# Fitting a nanobody to a HEAT repeat surface

A tryptophan stood out from the helices of this binding site, with an aspartate one turn away and patches of hydrophobic side chains to either side. The target was a HEAT repeat-containing protein from Actinomycetes, possibly a single domain of it, and the binder was a nanobody. All structures and binding effects described here were computed, and none has been tested by experiment.

Target sequence: MTPEERDLVMDLAVGLGEGPTRTLDEVLAHFGESDGEALALRLLRDAMERQDADDVEMALILHAAADASAEEFLEPLIELFPADWHREYEDIVWMLGRLRSPRTVPTLALATRWVPEYLDWDENRALAVKAIWALGAIPGPEAQEALEGLRDNENEIIRENAVKQLTRRGEL

Starting nanobody: EVQLQASGGGLVQAGGSLRLSCAASRSLSSMLQMGWYRQAPGKQRELVASISYLGLTDYPDSVKGRFAISRDNAENTVYLQMNSLKPEDTAVYYCNTQLTSRLEFWGQGTQVTVSS

The two are predicted to dock like this:
């Protein structure tokens, strides 16, 4: 994306107490598009091909503003998550968790173990906690096995959240 | 764009309770996280409660055990139950929603005043 195109997408974002400076339709018109989900997916794939972290963020903002389905994003987000050139790991976990799909379990399980360098400071392990809660919402044995493997984790926050999710699943 | 309508503020005696409501113009299922923030005169806005789409809650120590956030997906509404109110809780309370970590929307504030 050009700097001008990034500014257009950022106009969908708001500060405290303010509405957005542009509507989604106005932003789509500048791109010559009418389908926000299709545009977001195309921009995400283009950003991934160029390994452009800023453009990945822009594509995810546009996807959310369009209220798009995350299902078309499942494969790109799984592919993107383990890459080391972006900083979207927590947002990816949030988006994958909405899908409630067993296909996301390997990626979510990785997110419970892996700490990207820029999150080394986070002693509360927000990435792992988000992944554990996402696993808790996924039906089937793959998510169950991943959660059970975390019961003996050396980290208390991870153990406590895993037990909580296993308890909630037992009540279903 | 998401529109948020906050309500339920008012004047209450110390030790009392209030329940704030935040009605959203879009389904809560599309919102990754919703929260309540407050800002007292001359202070920075601070988080008082958040809840994720999966039910994960977070509270600062200053309100933990006294405030409870909840959501009603059928009514597209998030609530803040505030118990054991103190004069220090006096502030304008704002609700917020996040569609990503960078894309968020804010409601207009509702005044909560706790008298001694």
């Amino acid at each position: 994306m050009t700097p001008e195109e990034r500014d257009l997408v950022m106009d969908l974002a708001v500060g405290l107490g303010e509405g957005p400076t542009r509507t989604l339709d106005e932003v789509l018109a500048h791109f010559g598009e009418s389908d926000g989900e299709a545009l977001a997916l195309r921009l995400l794939r283009d950003a991934m091909e160029r390994q452009d972290a800023d453009d990945v963020e822009m594509a995810l903002i546009l996807h959310a503003a369009a209220d798009a389905s995350a299902e078309e994003f499942l494969e790109p987000l799984i592919e993107l998550f383990p890459a080391d050139w972006h900083r979207e790991y927590e947002d990816i976990v949030w988006m994958l968790g909405r899908l409630r799909s067993p296909r996301t379990v390997p990626t979510l399980a990785l997110a419970t173990r892996w700490v990207p360098e820029y999150l080394d400071w986070d002693e509360n392990r927000a990435l792992a906690v988000k992944a554990i809660w996402a696993l808790g919402a996924i039906p089937g044995p793959e998510a169950q096995e991943a959660l059970e493997g975390l019961r003996d984790n050396e980290n208390e926050i991870i153990r406590e959240n895993a037990v909580k999710q296993l308890t909630r699943r037992g009540e279903l | 764009e998401v529109q948020l309508q906050a309500s339920g503020g008012g004047l209450v005696q110390a030790g009392g309770s209030l329940r704030l409501s935040c009605a959203a113009s879009r389904s809560l299922s599309s919102m990754l996280q919703m929260g309540w923030y407050r800002q007292a005169p001359g202070k920075q806005r601070e988080l008082v409660a958040s809840i994720s789409y999966l039910g994960l809650t977070d509270y600062p120590d200053s309100v933990k055990g006294r405030f409870a956030i909840s959501r009603d997906n059928a009514e597209n509404t998030v609530y803040l139950q505030m118990n054991s109110l103190k004069p220090e809780d006096t502030a304008v309370y704002y609700c917020n929603t996040q569609l990503t970590s960078r894309l968020e929307f804010w409601g207009q504030g509702t005044q909560v005043t706790v008298s001694s």

Residues are numbered sequentially along each chain, without an antibody numbering scheme.

In the starting model, the nanobody's CDR1 and CDR2 loops met around the tryptophan, target Trp94, and CDR2 extended toward target Trp133. CDR3 lay across target Ile61 and Ala64 and reached the acidic Glu57 and Asp91. Each trial mutated the best design so far and was compared with it.

## Trial 1: E104R

Binder Glu104, in CDR3, only grazed target Val14, and E104R reversed its charge. As a result of this mutation, predicted affinity decreased, and the starting design was kept.

Arginine grazed the same valine and found no acidic partner. The contacts did not explain the loss.

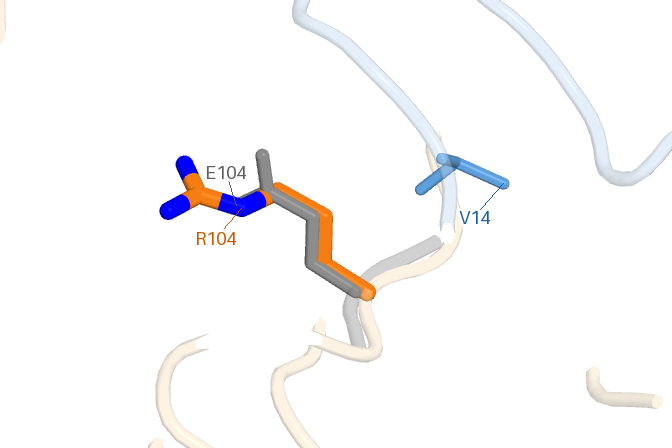
E104R beside target Val14, with the old side chain gray, the new one orange and target residues blue. Dashes in these pictures mark polar contacts in a single prediction; only those that persist from model to model count as bonds in the text.

## Trial 2: S30A, L54A, L99I

In CDR1, Ser30 brushed target Asp67 and Arg98. In CDR2, Leu54 rested against target Trp133 and Ala134, its backbone hydrogen-bonded to Arg168, while Leu99 in CDR3 touched target Ala64. In the presence of S30A, L54A and L99I, predicted binding appeared greatly diminished, and the set was dropped.

The variant could not be placed reliably on the target. Shortening Leu54 probably removed useful hydrophobic surface, but the three effects could not be separated.

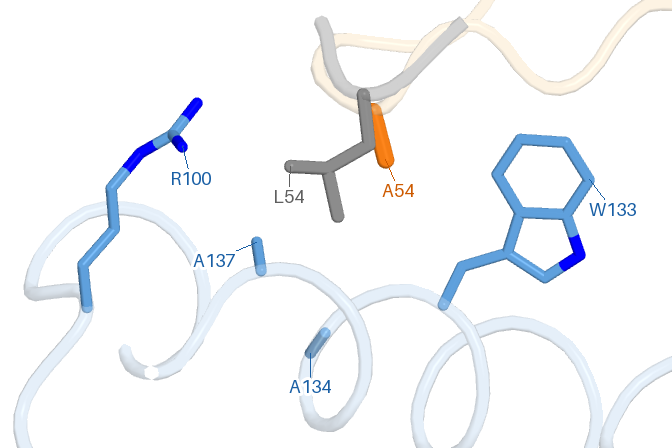
L54A, overlaid on the earlier pose, near target Trp133, Ala134 and Ala137.

## Trial 3: L54F

L54F put an aromatic ring in place of the CDR2 leucine that lay against target Trp133 and Ala134. With this mutation, the modeled affinity of the binder for the target rose, and the variant became the best design so far.

Phe54 kept those contacts and the backbone bond to target Arg168, and also reached Trp94, Gly97, Arg98 and Ala137. The broad ring seemed to fill the space between the target's two tryptophans. That apparently outweighed some losses nearby: binder Gln33 left Trp94, and binder Tyr53 lost its Gly97 contact and its hydrogen bond to the Trp94 backbone.

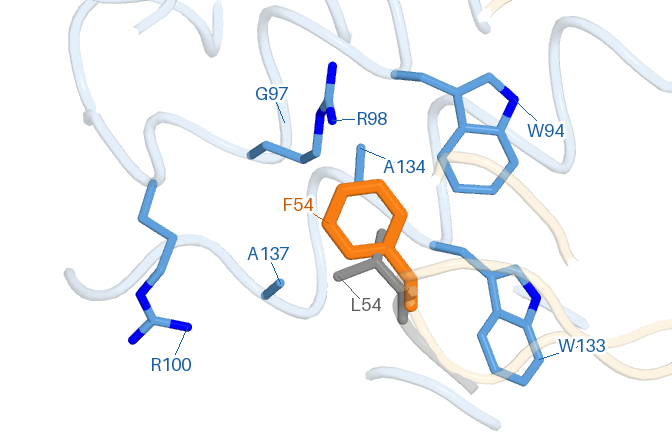
L54F among target Trp94, Gly97, Arg98, Trp133, Ala134 and Ala137.

## Trial 4: S29D, L56G

Ser29 in CDR1 lightly touched target Arg98, and Leu56 in CDR2 covered target Val129 and Trp133. The S29D, L56G variant was predicted to be strongly affinity-lowering and was set aside.

The backbone of Asp29 bonded to Arg98, and binder Arg102 gained salt bridges to target Glu88 and Asp91. Gly56, however, held no lasting contact, and binder Tyr53 and Phe54 slipped off target Arg98 and Gly97, respectively. Uncovering the hydrophobic patch was the likelier cause, with added loop flexibility perhaps contributing.

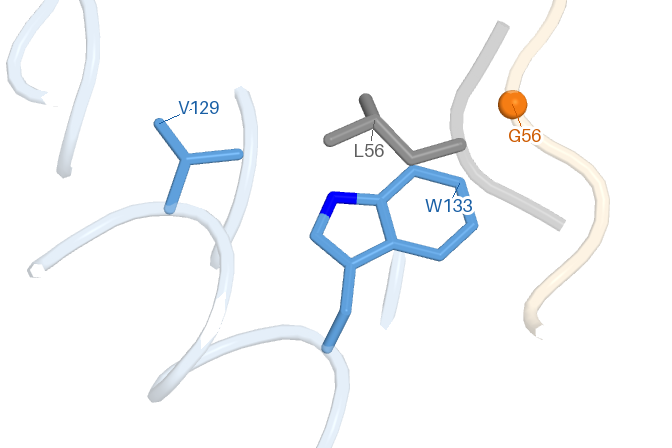
L56G beside target Val129 and Trp133.

## Trial 5: Y53F, T100G, S101R

Tyr53 in CDR2 leaned on target Arg98. In CDR3, Thr100 skimmed target Leu60, Ile61, Ala64 and Asp91, while Ser101 hydrogen-bonded to Asp91 through both backbone and side chain. What Y53F, T100G and S101R did, basically, was reduce predicted binding sharply, so none was kept.

No dependable complex emerged. Arginine might seem a natural partner for aspartate, but it cannot easily copy a serine's short-range bonding geometry. The other two mutations could also have been responsible.

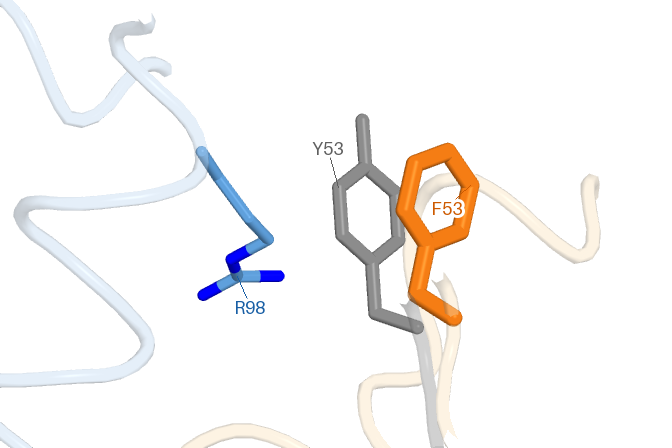
Y53F, overlaid on the earlier pose, next to target Arg98.

## Trial 6: Y53L, L103Y

Here Tyr53, lying against target Arg98, became leucine. CDR3's Leu103, nestled among target Ala13, Ile61, Ala64 and Ala65, became tyrosine. Against the best design so far, the pair likely lost on predicted binding and was discarded.

Leu53 still met Arg98, but Tyr103 retained only Ala13 and Ile61. A rigid ring may have fitted this alanine-lined patch less well than leucine, although Y53L could have shared the cost.

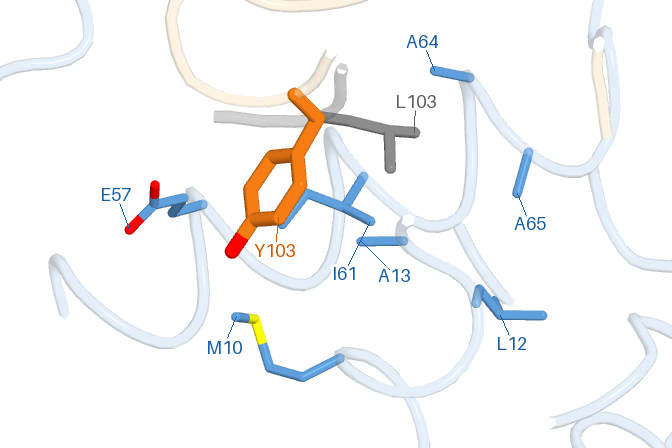
L103Y near target Ala13, Ile61, Ala64 and Ala65.

## Trial 7: R26K

Arg26 in CDR1 hydrogen-bonded to the backbone of target Ala64 and Ala65 and lay against Asp67. R26K preserved its positive charge. As a result of the mutation, computed affinity decreased, and arginine stayed.

Lys26 made no persistent contact, though binder Ser30 settled against Asp67. Charge alone seemed insufficient: arginine's flat guanidinium group can span neighboring backbone carbonyls in a way that lysine's single amine cannot easily match.

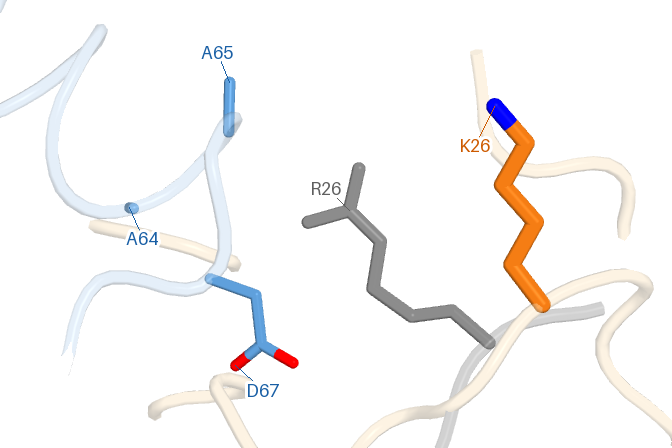
R26K near target Ala64, Ala65 and Asp67.

## Trial 8: S30R, F105N

Ser30 sat at the fringe of target Asp67 and Arg98, and Phe105 in CDR3 rested on target Val14. In the presence of S30R and F105N, modeled binding appeared much diminished, and neither was carried forward.

Arg30 reached Asp67 without forming a salt bridge, and Asn105 still touched Val14. The whole nanobody shifted, however, and its Leu103 lost target Ala64. Either the added bulk in CDR1 or the loss of a hydrophobic ring in CDR3 might have unsettled the fit.

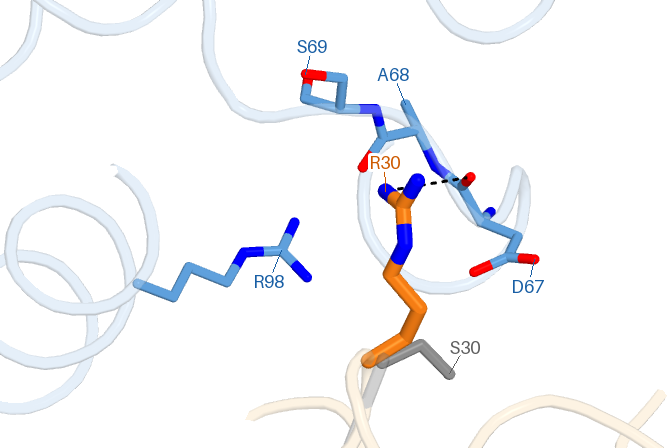
S30R near target Asp67, Ala68, Ser69 and Arg98.

## Trial 9: T100W, S101K, E104W

All three mutations fell in CDR3. Thr100 sat loosely by target Leu60, Ile61, Ala64 and Asp91, Ser101 bonded to Asp91, and Glu104 grazed Val14. With T100W, S101K and E104W, predicted affinity fell steeply, and the trio was rejected.

The model gave no trustworthy placement. Two tryptophans may have crowded the loop, and the serine hydroxyl facing Asp91 had again been removed.

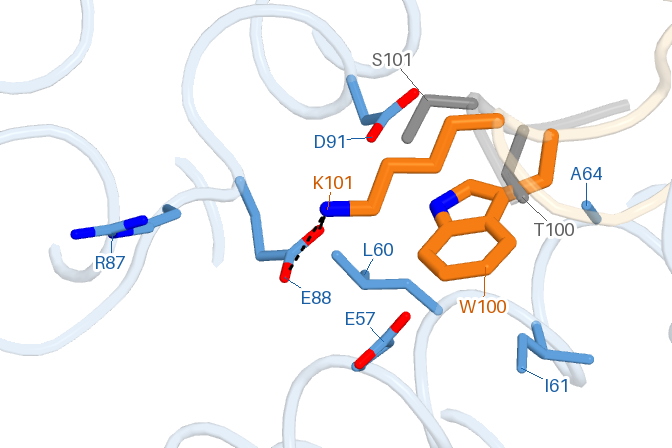
T100W and S101K near target Leu60, Ile61, Ala64 and Asp91.

## Trial 10: S101N, L103W, F105R

In the same loop, Ser101 bonded to target Asp91, Leu103 occupied the patch around Ile61 and Ala64, and Phe105 touched Val14. The S101N, L103W, F105R variant was predicted to be severely affinity-lowering and went no further.

Its position on the target was uncertain. Every replacement of Ser101 had now accompanied a large predicted loss, but always alongside other mutations, so the case for serine remained circumstantial.

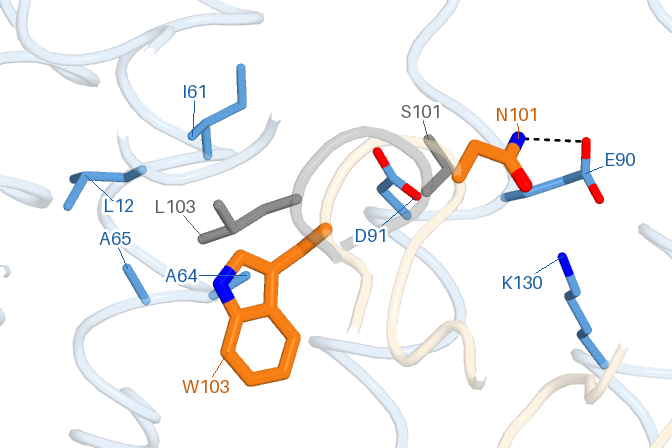
L103W and S101N near target Leu12, Ile61, Ala64, Ala65 and Asp91.

## Trial 11: R102G

Arg102 in CDR3 lay along target Glu57 and Ile61 and formed a salt bridge with the glutamate. What R102G did, basically, was cut predicted binding drastically, and the arginine was retained.

This single mutation left the model without a reliable binding mode. Arg102 probably served as an anchor, pairing its charged tip with Glu57 while its long stem covered Ile61. Glycine offered neither and may also have loosened the loop.

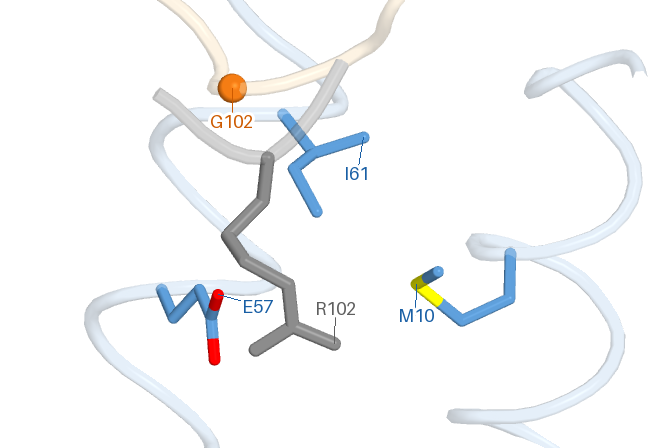
R102G, overlaid on the earlier pose, near target Met10, Glu57 and Ile61.

## Trial 12: S52F, G55R, L56Y

Within CDR2, Ser52 had no regular target contact, Gly55 brushed target Trp133, and Leu56 covered Val129 and Trp133. Against the best design so far, S52F, G55R and L56Y likely lost on predicted binding by a wide margin, and all were dropped.

No convincing complex formed. Enlarging three residues in one tight turn may have distorted the loop that presented Phe54.

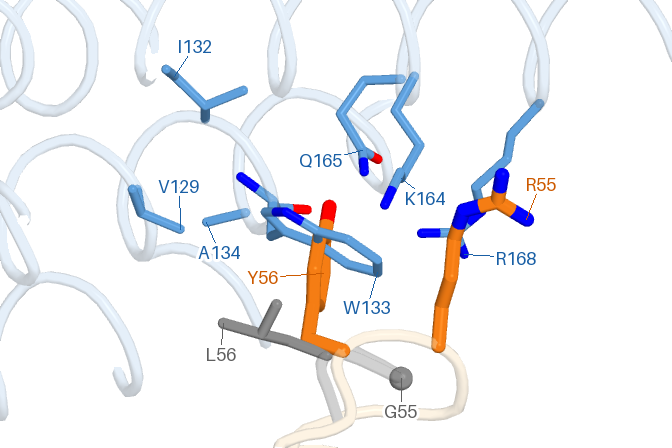
L56Y and G55R, overlaid on the earlier pose, near target Val129, Trp133 and Arg168.

## Trial 13: S29N, L56I, T100L

Ser29 grazed target Arg98, Leu56 lay on Val129 and Trp133, and Thr100 skimmed the surface between Leu60 and Asp91. As a result of S29N, L56I and T100L, predicted affinity held about level, and the best design so far stayed in place.

The backbone of Asn29 bonded to Arg98, and Ile56 kept Trp133 while trading Val129 for Lys130. Leu100 fitted against target Leu60, Ile61, Ala64, Asp91 and Met95. Binder Tyr53 and Leu99 also gained hydrogen bonds, to target Arg100 and Trp94 respectively. The richer interface brought no clear predicted benefit, perhaps because gains and costs canceled.

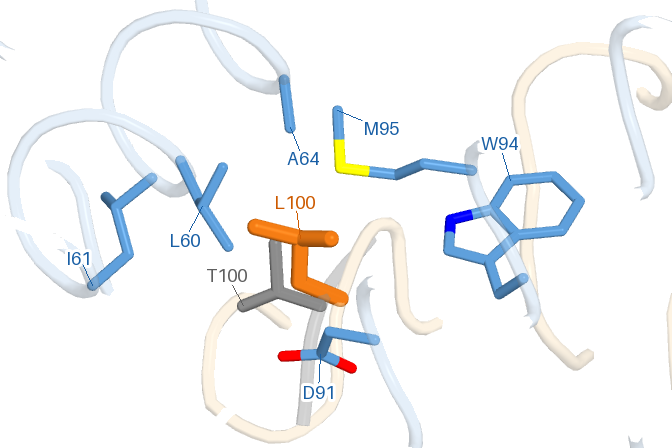
T100L among target Leu60, Ile61, Ala64, Asp91, Trp94 and Met95.

## Trial 14: F54I

Binder Phe54 spanned the hollow from target Trp94 to Trp133 and Ala137, its backbone bonded to Arg168. In the presence of F54I, computed binding appeared greatly diminished, so phenylalanine remained.

Ile54 touched only Trp133, the Arg168 bond disappeared, and binder Leu56 lost target Val129. Hydrophobicity alone was apparently not enough. Isoleucine branches next to the backbone, which may have hindered a seating that both leucine and phenylalanine allowed.

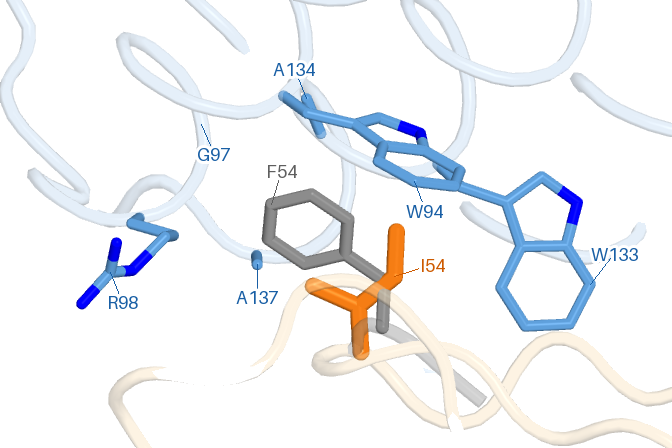
F54I near target Trp94, Gly97, Arg98, Trp133, Ala134 and Ala137.

## Trial 15: S29D, L32R, E104Q

In CDR1, Ser29 brushed target Arg98 and Leu32 lay against Trp94, while CDR3's Glu104 grazed Val14. With S29D, L32R and E104Q, modeled affinity rose, and all three entered the best design so far.

Arg32 kept the Trp94 contact and added a salt bridge to target Asp91, despite approaching the like-charged Lys130. Asp29 again bonded to Arg98 through its backbone, and Gln104 made no stable contact. Reaching Asp91 plausibly helped, though no mutation was isolated. The presence of S29D here strengthened the suspicion against L56G in trial 4.

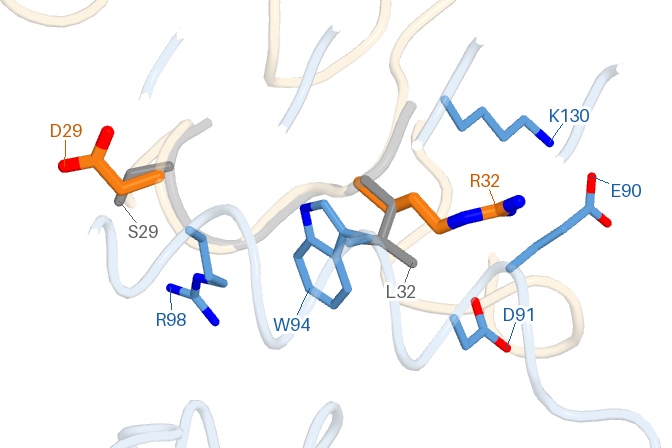
L32R and S29D near target Asp91, Trp94, Arg98 and Lys130.

## Trial 16: S30W

Binder Ser30 made only glancing contact with target Asp67, Trp94 and Arg98. Variant S30W was predicted to be affinity-lowering and was not kept.

Trp30 hydrogen-bonded to the backbone of target Ala64 and lay against Ala65 and Asp67, while binder Leu103 gained target Leu12. But binder Arg26 lost its hold on Ala64, Ala65 and Asp67. The tryptophan seemed to have displaced a better partner from the same spot.

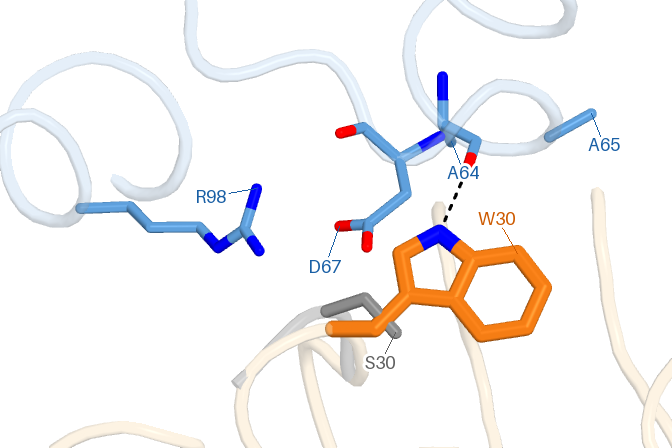
S30W near target Ala64, Ala65, Asp67 and Arg98.

## Trial 17: R32Q, Q98K

Binder Arg32 paired with target Asp91 and lay on Trp94, close to Lys130. Binder Gln98, in CDR3, had no consistent target contact. What R32Q and Q98K did, basically, was boost predicted binding, and the variant became the best design so far.

Gln32 stayed on Trp94 and hydrogen-bonded to Asp91 without bringing a positive charge near Lys130. That relief may explain the gain, although Lys98, also without a lasting contact, could have acted indirectly. Binder Ser30 gained target Asp67, while Phe54 lost target Arg98 and Leu103 lost Ala13.

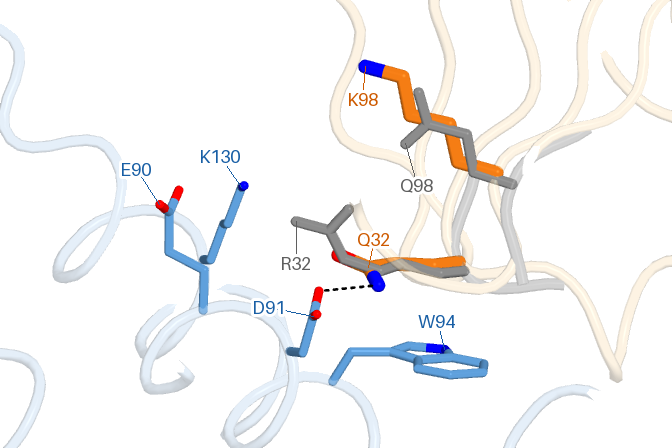
R32Q and Q98K near target Glu90, Asp91, Trp94 and Lys130.

## Trial 18: M31I, F54L

Met31 in CDR1 grazed target Trp94, and Phe54 filled the hollow between Trp94 and Trp133. Against the best design so far, M31I with F54L likely tied on predicted binding and was not adopted.

Ile31 also grazed Trp94, while Leu54 kept only Trp133 and Ala134. Binder Tyr53 regained target Gly97, and Ser30 exchanged packing for a hydrogen bond with Asp67. Binder Asp29 lost its bond to target Arg98, and binder Lys98 approached the like-charged Lys130. The tie suggested that phenylalanine's advantage depended on its surroundings, or that M31I compensated.

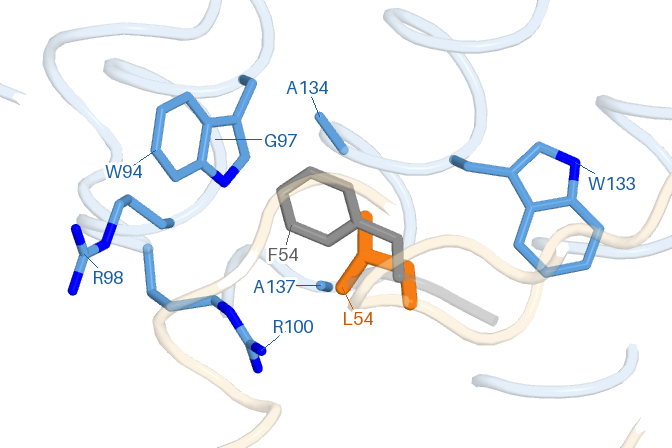
F54L near target Trp94, Gly97, Trp133, Ala134 and Ala137.

## What this target wants from a binder

The best design overall came from trial 17 and differed from the start by S29D, L32Q, L54F, Q98K and E104Q. It was predicted to bind far better, with a confidently modeled interface.

Final nanobody: EVQLQASGGGLVQAGGSLRLSCAASRSLDSMQQMGWYRQAPGKQRELVASISYFGLTDYPDSVKGRFAISRDNAENTVYLQMNSLKPEDTAVYYCNTKLTSRLQFWGQGTQVTVSS

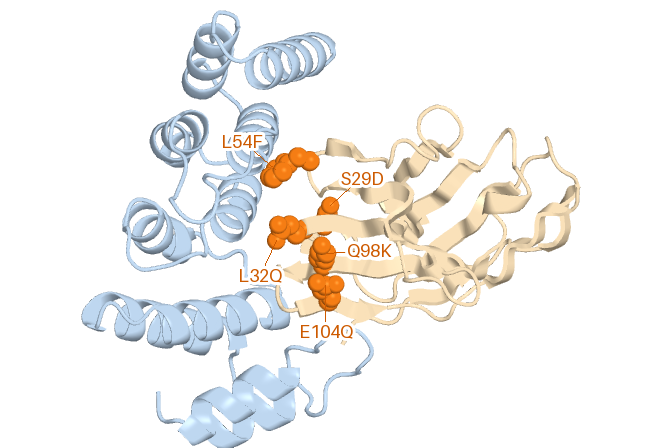
The final complex, with the target pale blue, the binder pale orange and the side chains that differ from the start as orange spheres.

In CDR2, the predictions favored phenylalanine at binder position 54, between target Trp94 and Trp133, with leucine workable and isoleucine poor. Beside it, they favored an aliphatic residue at 56 to cover Trp133, and Tyr53 remained against target Trp94 and Arg98.

In CDR1, they favored Arg26 for the target backbone at Ala64 and Ala65, with a small residue at 30 to leave it room. A neutral hydrogen-bonding side chain at 32 appeared to suit Asp91, and Asp29 lent its backbone to target Arg98, though neither was tested alone.

In CDR3, the clearest preference was for Arg102 against target Glu57 and Ile61. Combined mutations gave weaker support to Ser101 facing Asp91 and to Leu103 on the alanine-lined patch. Binder Phe105 and framework Trp106 completed the interface at target Pro20 and Leu16.

The predictions argued against stripping contact residues down to glycine, enlarging several residues in one loop, placing arginine at 104 and, more tentatively, bringing positive charge near target Lys130. Above all, they disfavored new contacts gained by displacing an existing anchor.